The target is a DUF4440 domain-containing protein from Pseudomonadota. Its binding site spans part of a helix, neighbouring strands and a loop, and the binder is an antibody Fv.

Target sequence: MNAIIIPSLSLLLSLEEGVWRAFVAGDADADAALLDDDFVGVYASGFSNRDEHVAPLRAGPAAVRYQLDQARLVWAAPGAGLLSYRAQWLRPNAEQEETMYISSLWLRRDGRWRNLFSQDTPVP

Starting design: VH: EVQLVESGGGLVQPGGSLRLSCAASGYTFDDDLINWVRQAPGKGLEWMGWIQTISGYTIYADSVKGRFTFSLDTSKSTAYLQMNSLRAEDTAVYYCAREYSLRGLDYWGQGTLVTVSS VL: DIQMTQSPSSLSASVGDRVTITCKASQNINNFLAWYQQKPGKAPKALIYSASTLQSGVPYRFSGSGSGTDFTLTISSLQPEDFATYYCQQTLSRRETFGQGTKVEIK

In silico complex, binder last:
Amino acid sequence: MNAIIIPSLSLLLSLEEGVWRAFVAGDADADAALLDDDFVGVYASGFSNRDEHVAPLRAGPAAVRYQLDQARLVWAAPGAGLLSYRAQWLRPNAEQEETMYISSLWLRRDGRWRNLFSQDTPVP
Amino acid sequence: EVQLVESGGGLVQPGGSLRLSCAASGYTFDDDLINWVRQAPGKGLEWMGWIQTISGYTIYADSVKGRFTFSLDTSKSTAYLQMNSLRAEDTAVYYCAREYSLRGLDYWGQGTLVTVSS
Amino acid sequence: DIQMTQSPSSLSASVGDRVTITCKASQNINNFLAWYQQKPGKAPKALIYSASTLQSGVPYRFSGSGSGTDFTLTISSLQPEDFATYYCQQTLSRRETFGQGTKVEIK
């Protein structure tokens, strides 16, 4: 039993980039596969569950382009890690790039890493 | 290695049409923007717009909106620029360039010359 | 559209000189600025993105600085291969715009 993996910064960032690639691709199934059944997103628009996070991607991409930087591993334990980073990105139909600071909690469940929690802090 | 190759330039009369191609290789053609940029003889760079390779979503500069159309053939990793109702002021070298992430236009084609003259 | 104004329009310099080129945006563009080099008859080449980050393979004598509206490209010790035209570009807006260019010539 491969029970105890303490995630590295590069592992968590790679998982987070998987979500962002799903945004660019409009790939609802890829997004869903990375989210935990009990996912909670905390956004300026309010709370989001897994289905609400995934559903917009069935209508197309959620991002035109993005860049992640300033990543840090805030906390890690066996089977869990908290990643914080800066995102700069352009949404479809937006005139200009946005900047956000994002925190994401990843858990290992059933042999796979799943995003349990994400919170965005927009830069005014 | 990432490469972009433009083709399809040439001499065309005012009011005519021309289609340029931008063939991409050396990377997966599905997570970037292909920008079109032109440069009139002796002049600076003019941004014309871009197309998102995964979706076909397009943004055009005002100077070409309505006359020029971007499109894709993803099975050939190729972007197209359809130019209609050409005018003398459209004479330029036309470049395609890849925009990946916020890294600007990191790879450029060699350019193809379009001359609009009677 | 966001206007980008470069200065000077041209300059003459000798090999070994420190060269500075400025780019001013018509509004705050944060750090969403790129720099390009173009030699005659050639396609532009990317130098810098995000105002100060060097593209891969670009020599360290090139550097970028600034944020907001005022940006600078610096060549610390000009080399023969650096005689070219340099362009800035804002990438804040989905409607990306170039500066008019700065030609660097042999003195």

Binder residues carry the prefix H: (heavy chain) or L: (light chain), and target residues have none. Numbering runs sequentially along each chain, not by an antibody scheme. However plausible, the structures and binding effects described here are computed rather than measured. Each variant is compared with the parent sequence, the best design up to that point.

## Variant 1

The mutations are Y to F at position L:49 and R to L at position L:94. The variant is predicted to bind much more weakly and is dropped.

In the parent sequence, framework residue L:Y49 only grazes Q67, whereas L:R94 in CDR-L3 lies against L90 and forms a salt bridge and a backbone hydrogen bond with E95. The variant has no reliable modelled pose. Replacing a polar side chain beside this loop is the likelier cause, though neither mutation is isolated.

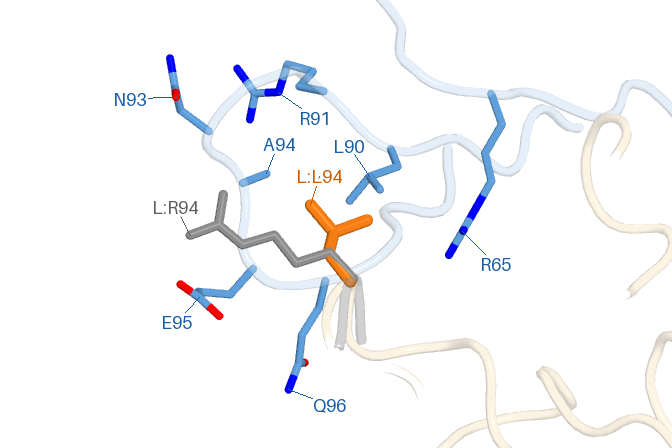
R (gray) to L (orange) at position L:94, overlaid on the parent's pose, with target residues including L90 and E95 in blue. Each close-up shows one of several predicted models, with close polar atoms joined by dashes; only those that persist from model to model count as bonds in the text.

## Variant 2

Combining Q to I at position H:52 with S to T at position H:101 is predicted to destabilize the complex greatly, so the parent sequence stays.

H:Q52 in CDR-H2 and H:S101 in CDR-H3 hydrogen-bond to the backbones of A63 and Y66, respectively. Isoleucine's side chain cannot make such a bond, and threonine's extra methyl group may crowd the strand. Without a dependable structure, both explanations remain inferences.

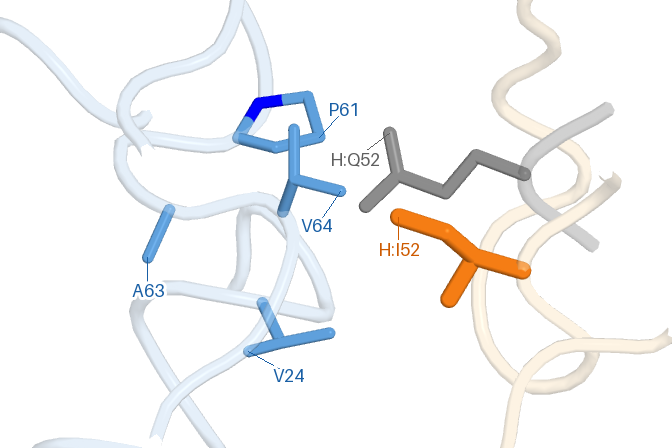
Q to I at position H:52, with target residues V24, P61, A63 and V64.

## Variant 3

This variant carries I to L at position H:54, Y to F at position H:57 and L to R at position L:92. It is predicted to bind more tightly and becomes the parent sequence.

In CDR-H2, H:L54 reaches V24 as well as A25 on the helix, while H:F57 stays against V64 and P92. L:R92 preserves the contact with Q96 and the backbone bond to E97. Elsewhere, H:Q52 shifts its hydrogen bond from A63 to V64 and H:S101 gains one to Q67, while H:L33 and H:S55 loosen their contacts. Fuller coverage of the helix and a positive charge near acidic E97 could each contribute.

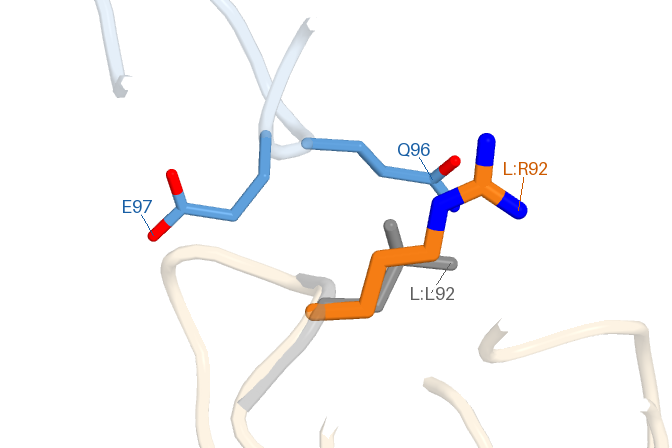
L to R at position L:92, beside target residues Q96 and E97.

## Variant 4

With S to A at position H:55 and S to F at position L:93, the Fv is predicted to bind far more weakly. Neither mutation is kept.

H:S55 only brushes V24 and P61, but L:S93 hydrogen-bonds to the E95 backbone. No convincing complex emerges, possibly because a bulky ring disrupts the close pairing of CDR-L3 with the target loop.

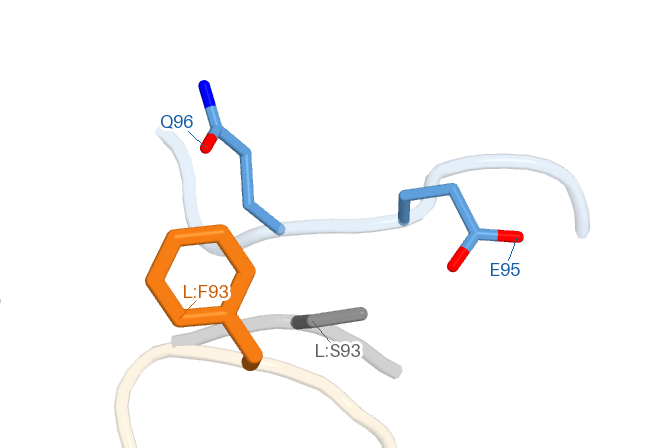
S to F at position L:93, near target residues E95 and Q96.

## Variant 5

The single mutation N to A at position L:31 is predicted to leave binding about the same and is not adopted.

L:N31 in CDR-L1 makes a glancing contact with Q88, and alanine makes no lasting contact at all. The amide therefore seems to contribute little.

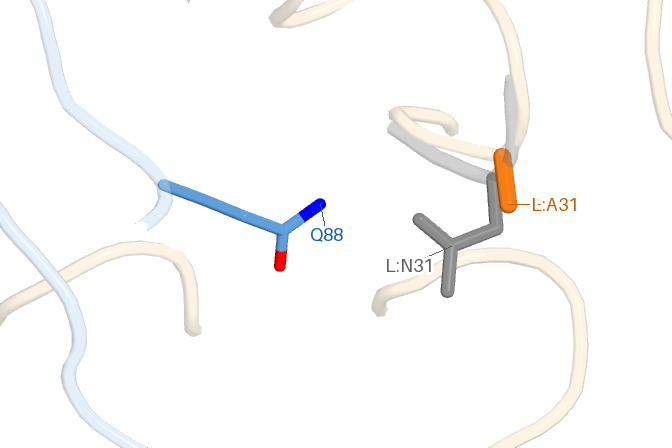
N to A at position L:31, with target residue Q88.

## Variant 6

Here N to L at position L:31 accompanies R to W at position L:94. The pair is predicted to destabilize the complex severely and is discarded.

Besides engaging L90 and E95, L:R94 now hydrogen-bonds to the P92 backbone in the parent sequence. The variant cannot be placed with confidence. As in variant 1, a hydrophobic replacement may leave the loop's polar groups without a partner.

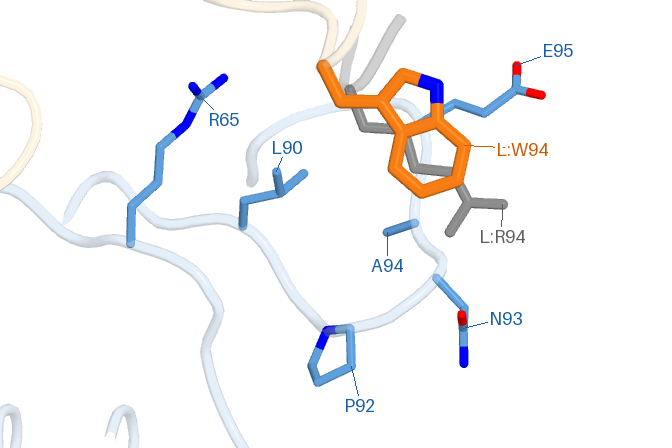
R to W at position L:94, with target residues including L90, P92 and E95.

## Variant 7

The mutations S to W at position H:55 and S to R at position H:101 give a variant predicted to bind more weakly. The parent sequence is retained.

H:W55 gains packing against A25 and P61 and hydrogen bonds to the backbone of V24 and A25. H:R101 contacts Y66 but loses serine's bonds to Q67 and the Y66 backbone, and L:R94 releases P92. Added contacts need not help, since fitting large side chains may disturb the rest of an interface.

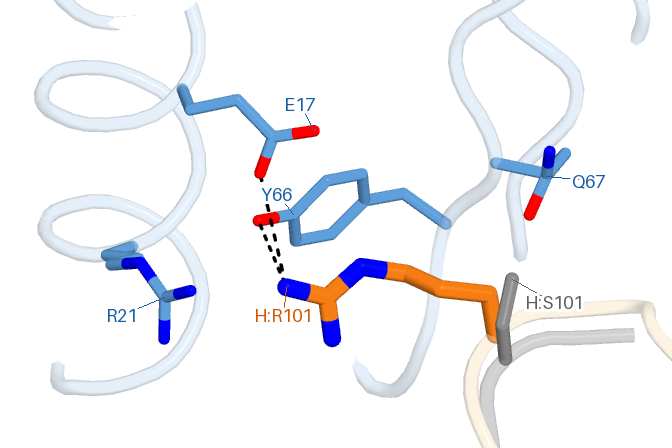
S to R at position H:101, among target residues E17, R21, Y66 and Q67.

## Variant 8

Pairing L to P at position H:33 with S to Y at position H:55 is predicted to destabilize the complex strongly, and both are set aside.

H:L33 lightly touches V64 and R65, and H:S55 is similarly peripheral. These slight contacts do not explain why no reliable pose is found. Proline might distort CDR-H1, or tyrosine might crowd the helix.

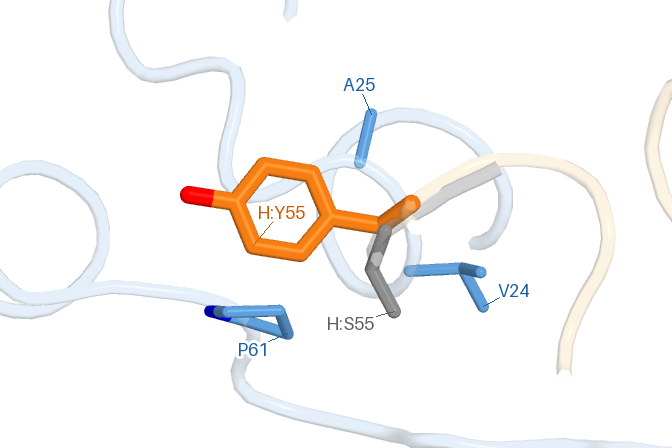
S to Y at position H:55, near target residues V24, A25 and P61.

## Variant 9

With only D to N at position H:31, the Fv is predicted to bind more tightly. This mutation is carried forward.

H:D31 in CDR-H1 forms a salt bridge with R21, whereas H:N31 hydrogen-bonds to Y66. In addition, H:Q52 settles against V24 and H:L54 against R21. Neighbouring H:D30 also pairs with R21, so a neutral amide may be more useful here than another negative charge.

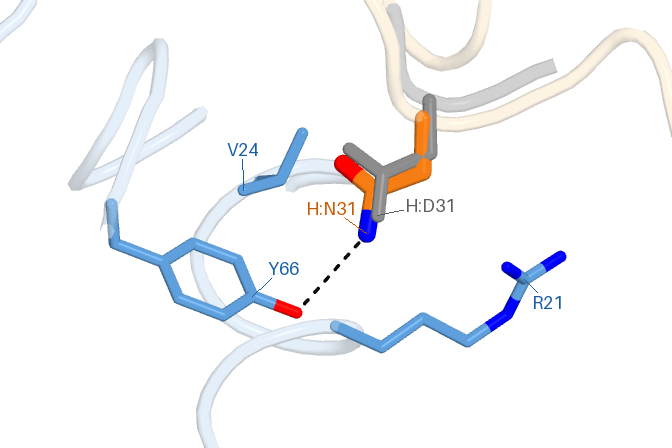
D to N at position H:31, with target residues R21, V24 and Y66.

## Variant 10

The mutations are F to V at position H:57, E to I at position H:99 and N to R at position L:31. Predicted to bind much more weakly, the variant is rejected.

In the parent sequence, H:F57 covers V64 and P92, H:E99 forms a salt bridge with R65, and L:N31 has no steady partner. The variant's pose is uncertain. Valine may be too short to replace the ring, and isoleucine offers R65 no polar group.

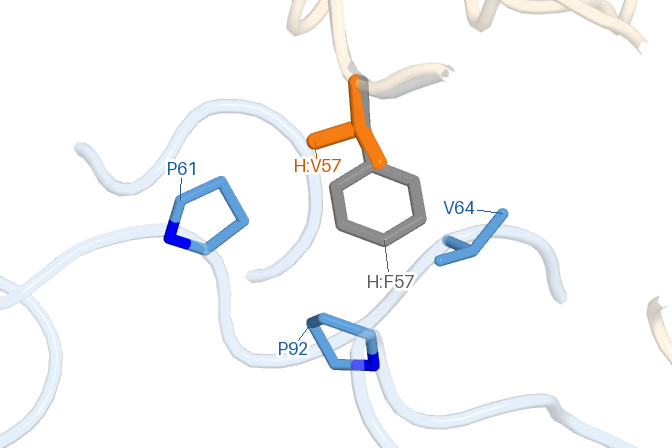
F to V at position H:57, with target residues P61, V64 and P92.

## Variant 11

Together, S to D at position H:55 and F to E at position H:57 are predicted to destabilize the complex greatly. The parent sequence stands.

The original residues face a nonpolar patch formed by V24, P61, V64 and P92. No trustworthy pose results, plausibly because carboxylates would have to shed water there without a compensating charge.

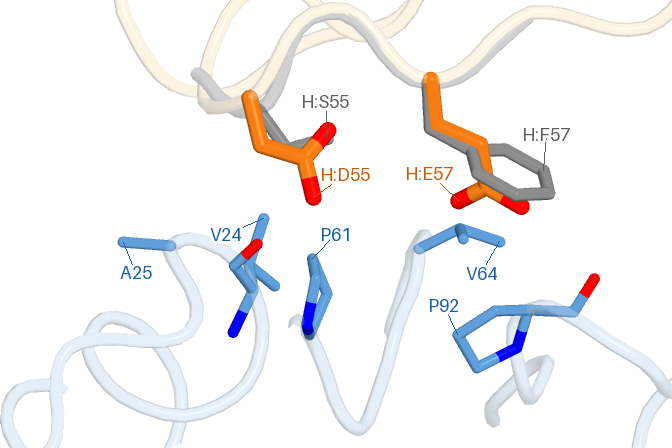
F to E at position H:57 and S to D at position H:55, overlaid on the parent's pose, with target residues V24, A25, P61, V64 and P92.

## Variant 12

This variant combines D to Y at position H:30, F to G at position H:57 and N to Y at position L:31. It is predicted to bind far more weakly and is not kept.

The mutations remove both the H:D30 salt bridge to R21 and the ring over V64 and P92, and no clear binding mode remains. Every variant so far lacking an aromatic residue at H:57 fares badly, which suggests that the ring matters, although each carries other mutations.

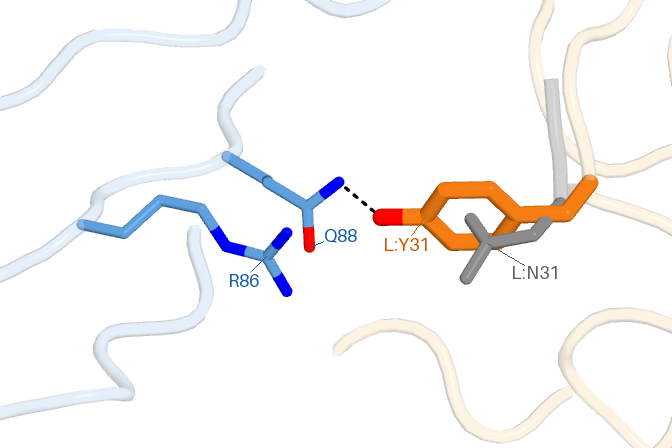
N to Y at position L:31, near target residues R86 and Q88.

## Variant 13

On its own, R to K at position L:94 is predicted to leave the stability of the complex essentially unchanged, so arginine stays.

Lysine retains the packing against L90 and E95, along with the salt bridge and backbone bond to E95. It loses the hydrogen bond to P92, which thus appears dispensable.

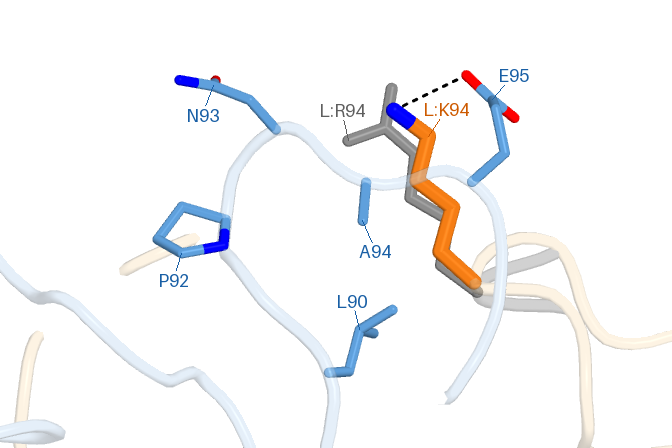
R to K at position L:94, with target residues including L90, P92 and E95.

## Variant 14

With F to Y at position H:57 and E to D at position L:96, the Fv is predicted to bind about as tightly as before. Neither mutation is adopted.

H:Y57 still covers V64 and P92 and adds a hydrogen bond to the N93 backbone, while L:D96 preserves glutamate's salt bridge with R65. Gains elsewhere, such as a backbone bond from L:S93 to R65, may be offset by the loss of the H:S101 bonds to Y66 and Q67.

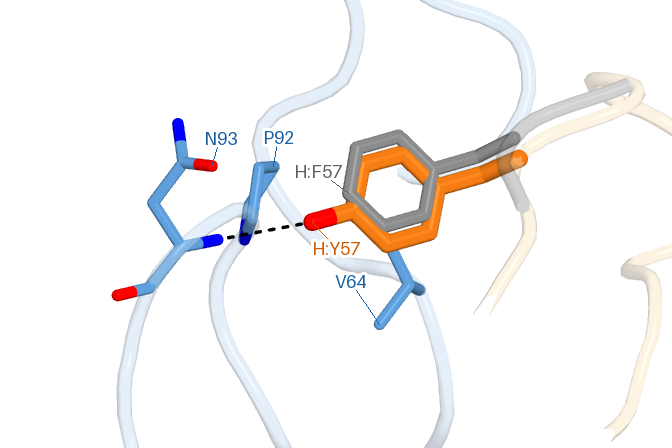
F to Y at position H:57, with target residues V64, P92 and N93.

## Variant 15

Introducing L to K at position H:102 and N to V at position L:31 is predicted to destabilize the complex, and the variant is dropped.

H:L102 in CDR-H3 rests against R65, Q67 and Q88. Lysine trades the R65 contact for a salt bridge with E97, while the bonds from H:S101 to Q67 and L:R92 to Q96 disappear. Position L:31 stays out of steady contact. Placing a positive charge near R65 may cost more than the salt bridge returns.

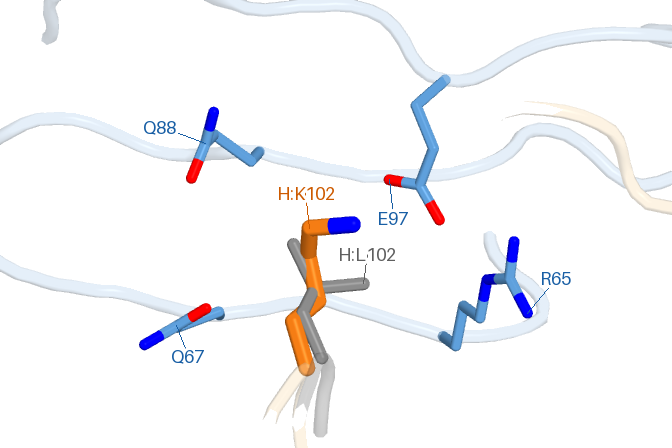
L to K at position H:102, among target residues R65, Q67, Q88 and E97.

## Variant 16

CDR-H3 receives E to Q at position H:99 and S to G at position H:101. The variant is predicted to bind more tightly and replaces the parent sequence.

The H:99 salt bridge to R65 and the H:101 hydrogen bonds to Y66 and Q67 give way to faint contacts. However, H:W50 now presses against R65, H:Y100 against Q67 and H:S55 against V24. Small, flexible glycine may let the heavy chain seat better, while L:E96 still offers R65 a counter-charge. The effects of the two mutations cannot be separated.

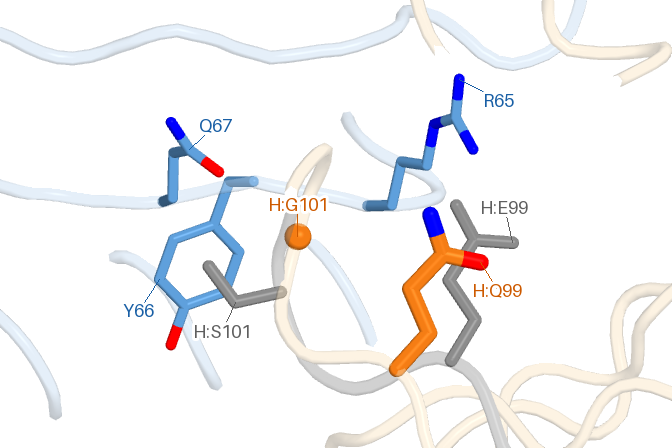
S to G at position H:101 and E to Q at position H:99, with target residues R65, Y66 and Q67.

## Variant 17

The combination of R to N at position L:94 and E to D at position L:96 is predicted to stabilize the complex. Both mutations are kept.

L:N94 gives up arginine's interactions with E95 and P92, but stays against L90 and hydrogen-bonds to the R91 backbone. L:D96 maintains the salt bridge with R65, and H:L102 moves from R65 and Q88 onto Y66 and L90. Shorter polar side chains may allow a closer fit. Since L:D96 also occurs in the neutral variant 14, any benefit from it may depend on its surroundings.

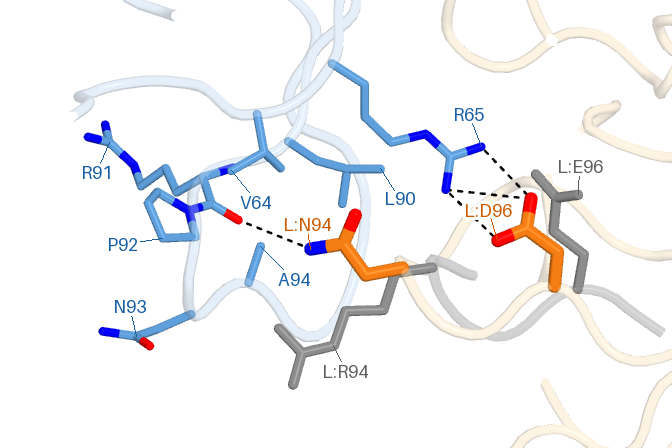
R to N at position L:94 and E to D at position L:96, with target residues including R65, L90 and R91.

## The resulting design

Variant 17 is the best design overall, accumulating the mutations of variants 3, 9, 16 and 17. It is predicted to bind much more tightly than the starting design, and its interface is modelled with confidence.

Final sequence: VH: EVQLVESGGGLVQPGGSLRLSCAASGYTFDNDLINWVRQAPGKGLEWMGWIQTLSGFTIYADSVKGRFTFSLDTSKSTAYLQMNSLRAEDTAVYYCARQYGLRGLDYWGQGTLVTVSS VL: DIQMTQSPSSLSASVGDRVTITCKASQNINNFLAWYQQKPGKAPKALIYSASTLQSGVPYRFSGSGSGTDFTLTISSLQPEDFATYYCQQTRSNRDTFGQGTKVEIK

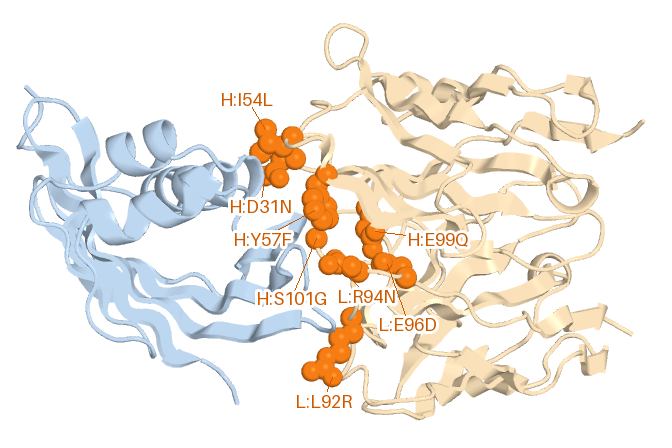
The whole final complex, with the target in pale blue, the binder in pale orange and the side chains that differ from the start as orange spheres.

## What the target asks of a binder

Over the nonpolar patch, the predictions favor leucine at H:54 against V24 and A25, and an aromatic ring at H:57 against V64 and P92. Polar residues border this patch: H:D30 pairs with R21, a neutral amide at H:31 bonds to Y66, and H:Q52 bonds to the V64 backbone.

Along the strands, the favored design surrounds R65 with H:L33, H:W50 and an acid at L:96. It combines neutral glutamine at H:99 with glycine at H:101, whose backbone bonds to R65, and keeps hydrophobic leucine at H:102. Around the target loop, it places L:F32 against Q88 and E97, arginine at L:92 in a salt bridge with E97, serine at L:93 and a hydrogen-bonding side chain, not necessarily charged, at L:94.

The predictions disfavor losing the H:57 ring, putting acids against the nonpolar patch, placing large hydrophobic residues at L:93 or L:94, and enlarging H:55 or H:101, although all of these warnings rest on combined mutations. They also appear to favor close fit over additional charge pairs, since variants 9, 16 and 17 each give up a salt bridge and are each predicted to bind more tightly.